The target was Unclassified hydrophobin 8 from Pleurotus ostreatus: TPLVARTEPTCSSTEIKCCENVGTAAVVSSVLTPILVSIPLVGPLLSLLGLNAVVALLFGTVDVVLGLTCSGIDVGGSCNAQTVCCENVQFNGLINVGCVAIDIL

The starting binder was a nanobody of 118 residues: ELQLVESGGGLVQAGGSLTVSCAASGFTGEPLLEHWSRQAPGKERELVATITRDGSTNYADTVKGRFTISRDNAKNTLYLQMNSLKPEDTAMYYCARLERTRGFTTYWGQGTQVTVSG

The two are predicted to dock like this:
């Protein structure tokens, strides 16, 4: 079943990722929270403000779609998880931001 | 119209000091959190300093002891005092504030360039 990209008609091959965890912060919180705790300035804010506030602080809105546990799709590779196109990456590749599910089959 | 406007950036010698300011207009309440972030060419934007509504501050390890975030509520202005500047501090500096809306929203300024030479 095809998926419709909502905001970007183009996605370069370097922006395409295979992610085991995709969704808003609420959806992926079990994977996201440990990553955020490990970031020095962010960890203390997480305990003070809660996840939604920290997500809005870092990414602009709680509605942003994140991709976690991601890898690139290499030559000859396949994706057993979700194929997404993400606007950018933060925290040394740990958090992919602004992701849209794509159908590259 | 809600606006955050940074100013005070410029060229400064290594070891020098600079203060950048962020004037807020159109906002009707106090933010949950205000912060400065920076982005150097080719690098990710990084959080530099935060100040909460109750005045608690936090700093990135790379600036701790050298930078001070402060707020003047009467002027609705956020400040970042930067001392002992290093070439590594060269970046576009952005102010931001986190507001409670129907959920949470962060508003960003346009940025002010700080360049540290020498």
């Amino acid at each position: 079943t095809p998926l419709v990209a909502r905001t970007e008609p183009t996605c370069s091959s370097t922006e395409i990722k295979c992610c085991e965890n995709v969704g808003t912060a609420a959806v992926v919180s079990s994977v996201l929270t440990p990553i955020l705790v490990s970031i020095p300035l962010v960890g203390p804010l997480l305990s003070l403000l809660g996840l939604n506030a920290v997500v809005a602080l870092l990414f602009g809105t709680v509605d942003v779609v994140l991709g976690l546990t991601c890898s690139g799709i290499d030559v000859g590779g396949s994706c057993n998880a979700q194929t997404v196109c993400c606007e950018n990456v933060q925290f040394n590749g740990l958090i992919n931001v602004g992701c849209v599910a794509i159908d590259i089959l | 119209e809600l606006q955050l406007v940074e100013s005070g950036g410029g060229l400064v010698q290594a070891g020098g000091s600079l203060t950048v300011s962020c004037a807020a207009s159109g906002f009707t309440g106090e933010p949950l959190l205000e912060h400065w972030s920076r982005q150097a060419p080719g690098k990710e934007r990084e959080l530099v300093a935060t100040i909460t509504r109750d005045g608690s501050t936090n700093y990135a390890d790379t600036v701790k002891g050298r930078f001070t975030i402060s707020r003047d509520n009467a002027k609705n202005t956020l400040y970042l005092q930067m001392n002992s500047l290093k070439p590594e501090d060269t970046a576009m500096y952005y102010c931001a504030r986190l507001e409670r809306t129907r959920g949470f929203t962060t508003y960003w300024g346009q940025g002010t360039q700080v360049t540290v030479s020498g």

The site considered here comprised a helical stretch of the target (V42, P44, L45, L48, L49, N52, A53, A56, L57), loop residues P40, L41 and G60, and a strand and loop running from V89 to G93. Numbering is sequential along each chain and follows no antibody scheme. Structures and binding outcomes alike came from computation, with nothing measured at the bench. Each design was made from the best one so far, called the reference. The first reference was the starting nanobody, which could not be placed on the target with confidence.

H35Y changed a CDR1 residue with no established target partner. Applied to this binder, it yielded predicted binding as poor as that of the reference. The complex remained ill defined, and the change was set aside.

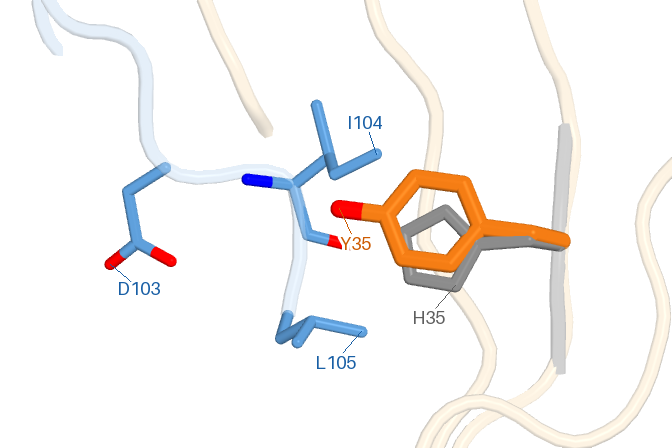
H35Y near target D103, I104 and L105, with the old binder overlaid on the new pose, the old side chain gray, the new one orange and target residues blue. Throughout, dashed lines are the polar contacts of just the one model drawn; the text follows the consensus of the predictions, so the two can differ.

The next case was T52P+L98I+F104A, which altered one CDR2 and two CDR3 residues, also without known contacts. It tended to leave predicted binding alone. No reliable arrangement emerged to interpret, and the starting sequence remained the reference.

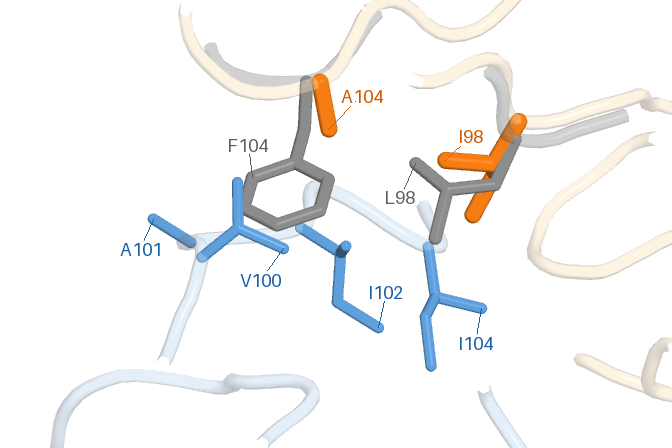
F104A and L98I near target V100, A101, I102 and I104, with the old binder overlaid on the new pose.

H35V+N58M+T106Y changed one residue in each CDR, none with an assignable partner. Relative to the reference, it made the nanobody a better predicted binder, and all three changes were carried forward. A defined complex appeared, in which V35 lay against target L57, M58 against target P44 and L45, and Y106 against target A56 and L57. Replacing polar side chains with more hydrophobic ones probably suited this nonpolar helical face, although this design alone could not apportion the credit.

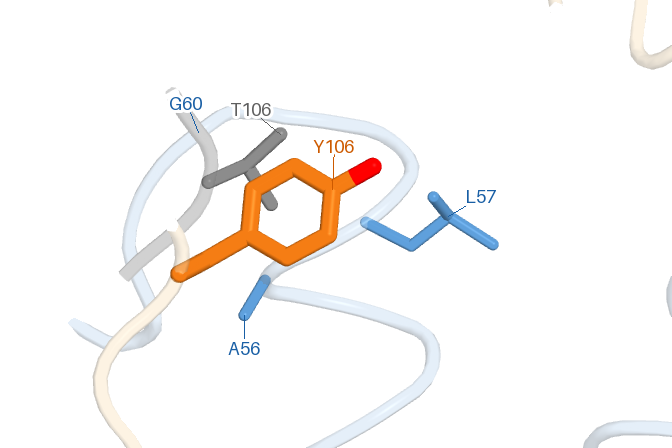
T106Y with target A56, L57 and G60.

T50V replaced a CDR2 threonine that rested on target L45. Set against the reference, its computed binding was found to be inferior. The nanobody no longer had a dependable placement. Valine is about the size of threonine, so the hydroxyl may have mattered, perhaps to the local shape of the binder, but the contacts did not explain the loss.

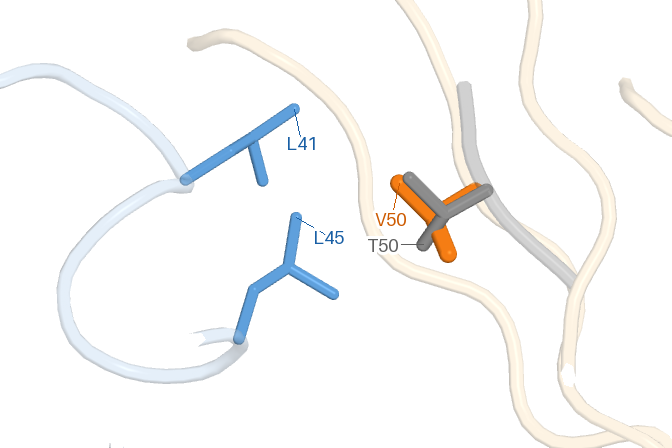
T50V with target L41 and L45.

S56G+R100K+Y106D changed two residues with no lasting target contact, along with the tyrosine on target A56 and L57. The variant was dropped, its predicted binding being probably worse. The nanobody sat differently, with D106 against target P40 and L41, K100 grazing target N88 and Q90, and G56 still free. A carboxylate may have been unwelcome on the tyrosine's nonpolar patch, though its effect was not isolated.

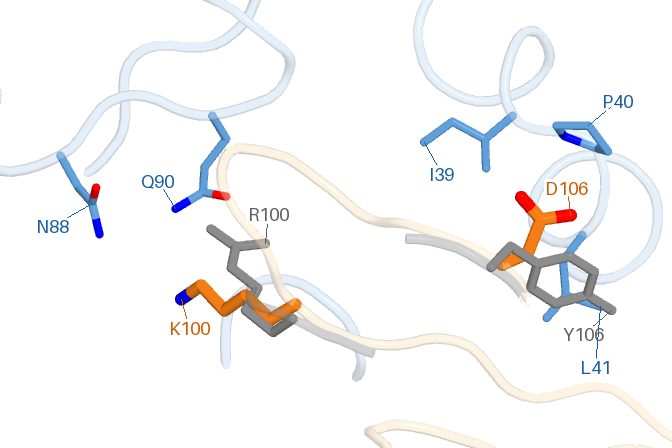
Y106D and R100K near target I39, P40, L41, N88 and Q90, with the old binder overlaid on the new pose.

Y106E changed only that tyrosine, the partner of target A56 and L57. It yielded a looser binder in the prediction, and no trustworthy complex remained. The likely reason was the cost of stripping water from a charged group beside alanine and leucine, whose side chains offer no hydrogen bonds in return.

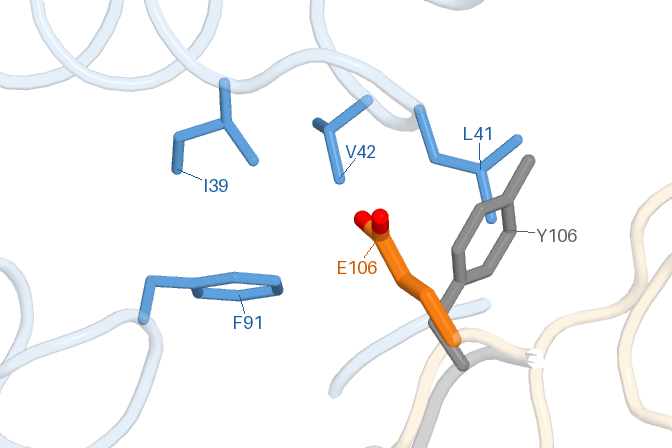
Y106E near target I39, L41, V42 and F91, with the old binder overlaid on the new pose.

V35H restored the original histidine where valine had touched target L57. This change worsened predicted binding greatly, and the defined pose was lost. The single reversion showed that V35 mattered in its own right, presumably because a compact aliphatic group fitted against the leucine where a larger, polar ring could not.

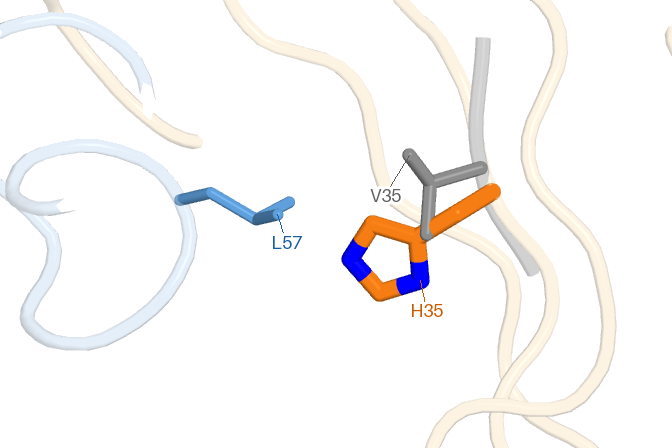
V35H with target L57.

In Y59F+L98M+F104D, the old tyrosine had brushed target L41, the leucine had met target A53, and the phenylalanine had covered target N52 and A53. Relative to the reference, the combination made a poorer predicted binder, with an uncertain placement. Exchanging an aromatic ring for a charge against the helix was a plausible cause, but the other two changes could have contributed.

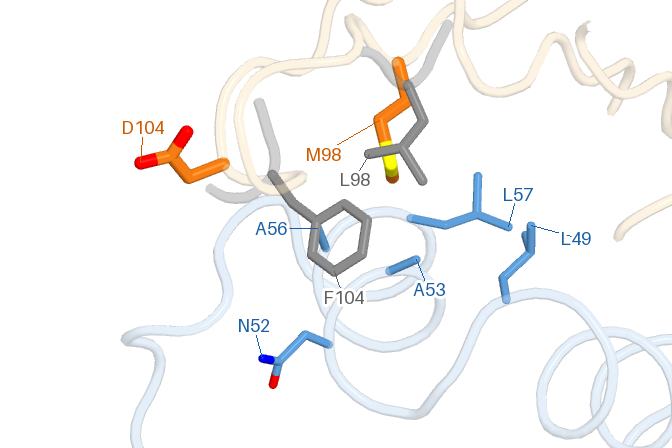
L98M and F104D with target L49, N52, A53, A56 and L57.

L33Y+L98M+Y106F altered the CDR1 leucine on target L45 and L49, the leucine on target A53, and the tyrosine on target A56 and L57. Set against the reference, its modelled binding was far inferior, and no contacts could be assigned reliably. Tyrosine at 33 may have crowded the target's leucines. However, L98M was common to this design and the previous one, so no single change could be blamed.

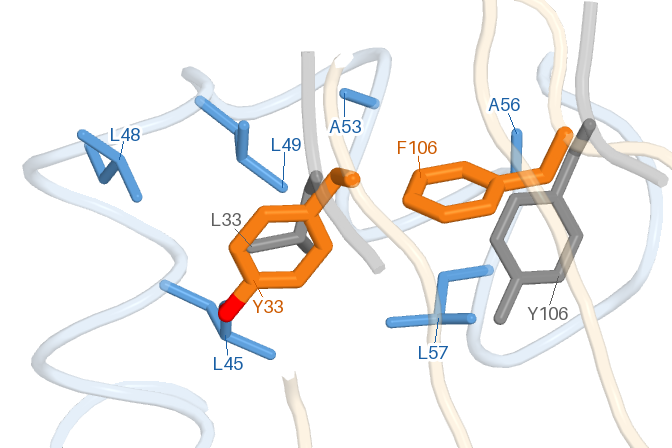
Y106F and L33Y with target L45, L48, L49, A53, A56 and L57.

V35H+M58D+R102G replaced the valine on target L57, the methionine on target P44 and L45, and an arginine without a steady partner. The variant was discarded, as it was predicted to bind far worse. It had no settled pose. Since V35H alone had caused a large loss, little could be inferred about the other two changes.

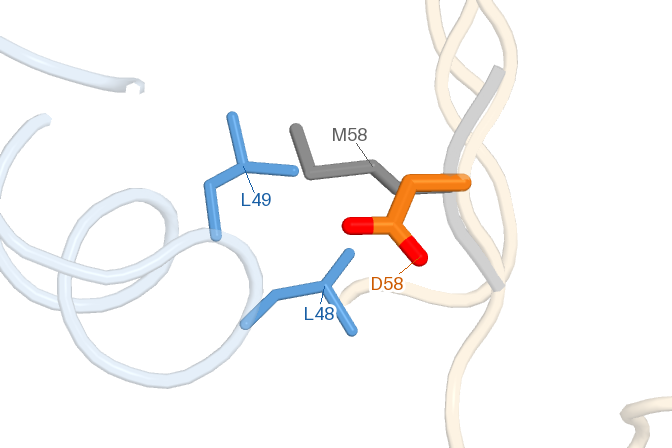
M58D near target L48 and L49, with the old binder overlaid on the new pose.

V35H+M58N reverted the residues touching target L57, P44 and L45, leaving only Y106 different from the start. It yielded a far looser predicted binder, again without a clear placement. Y106 was evidently insufficient to hold the complex, while any separate contribution of M58 stayed masked by the histidine.

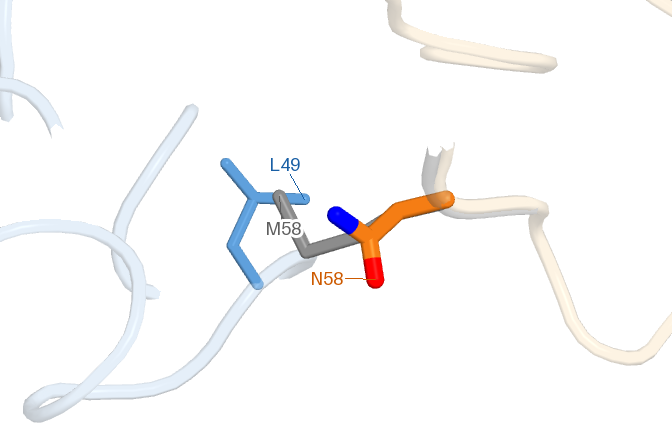
M58N near target L49, with the old binder overlaid on the new pose.

Another case was Y106V, which put a small branched side chain in place of the ring on target A56 and L57. It tended to improve predicted binding and became the reference. V106 kept both contacts and added target G60. The patch apparently had no need of an aromatic ring, and a compact nonpolar group may have settled more closely against the end of the helix.

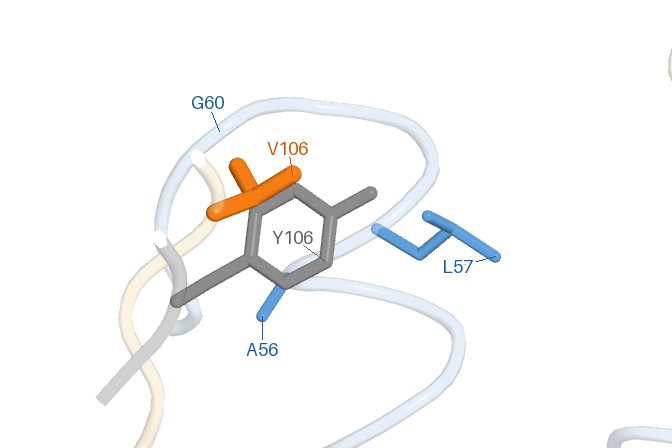
Y106V with target A56, L57 and G60.

F104S removed the ring lying over target N52 and A53. Relative to the reference, it made the nanobody a poorer predicted binder. Serine only skimmed target N52, A53, A56 and V62. Elsewhere, binder W108 gained a contact with target L57, while binder E44 lost its packing against target F91. A small polar side chain probably offered too little surface to replace the ring.

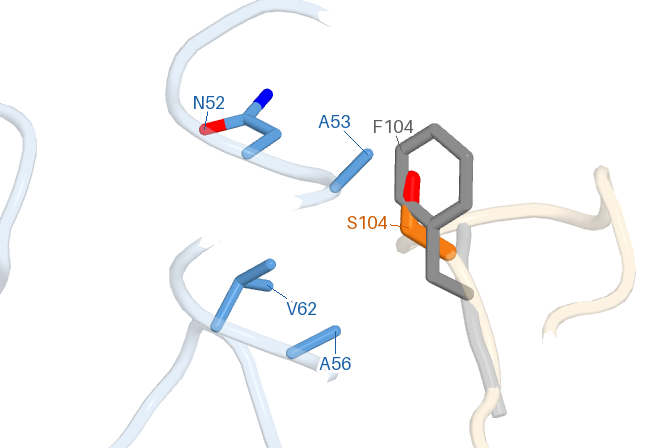
F104S with target N52, A53, A56 and V62.

V106A trimmed the valine that touched target A56, L57 and G60. Set against the reference, its computed binding was about the same, and valine was retained. A106 reached only target L57, but binder L98 now met target A56 and L57, and binder W108 formed a hydrogen bond to the backbone of target L57. These gains may have offset the smaller side chain.

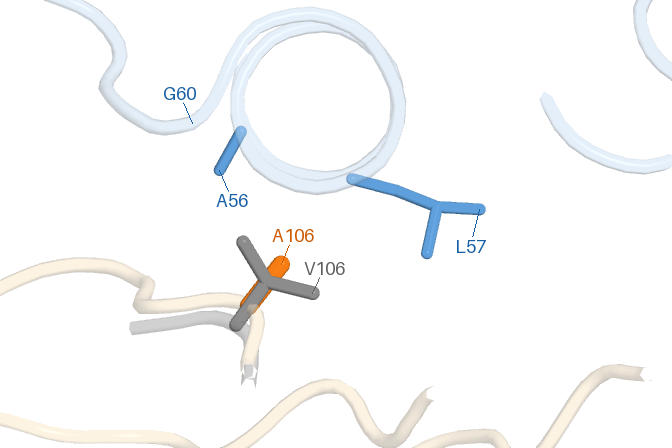
V106A with target A56, L57 and G60.

Y59K+F104Y changed the tyrosine that brushed target L41 and the phenylalanine on target N52 and A53. The variant was kept, being predicted to bind better. K59 still made only glancing contact with target L41, whereas Y104 preserved the ring's contacts and extended to target A56. That wider coverage was a plausible source of the gain, although the two changes were never tested apart.

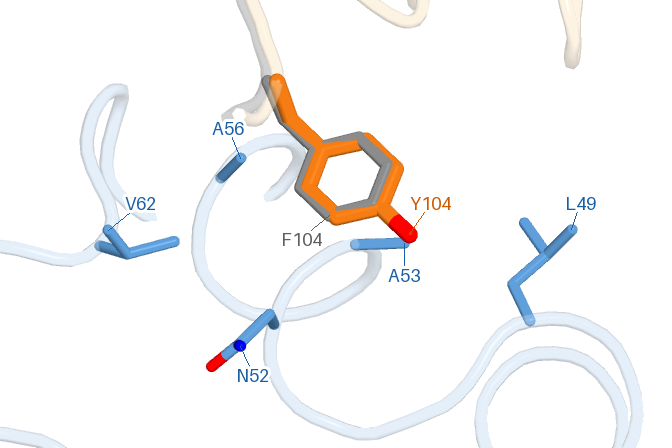
F104Y with target L49, N52, A53, A56 and V62.

This last design was the best overall. It differed from the start by H35V+N58M+Y59K+F104Y+T106V and was predicted to bind far better, through an interface modelled with moderate confidence.

Its sequence was: ELQLVESGGGLVQAGGSLTVSCAASGFTGEPLLEVWSRQAPGKERELVATITRDGSTMKADTVKGRFTISRDNAKNTLYLQMNSLKPEDTAMYYCARLERTRGYTVYWGQGTQVTVSG

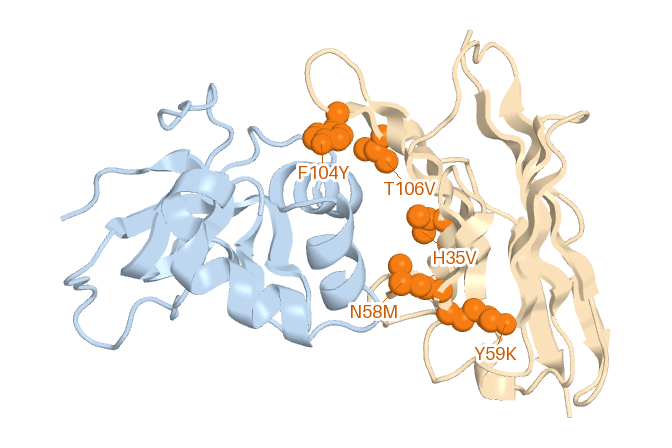
The whole final complex, with the target pale blue, the binder pale orange and the side chains that differ from the start as orange spheres.

Taken together, the predictions favored a closely fitted, largely nonpolar surface against the target's helical face. Binder L33, T50 and M58 surrounded target L45, with L33 also reaching target L49 and M58 reaching target P44. The framework contributed as well, though it was never varied: binder L47 lay on target L41, and binder E44 rested against target Q90 and F91 while hydrogen bonding to the backbone of target F91 and N92. The clearest preferences in the binder were for valine at 35 against target L57, an aromatic ring at 104 over target N52 and A53, and a small nonpolar residue, valine or alanine, at 106 beside target L57.

The predictions disfavored histidine at 35, an acidic residue at 106 and serine at 104. Nor did they reward hydrophobicity everywhere, since threonine was preferred to valine at binder position 50, even against a target leucine.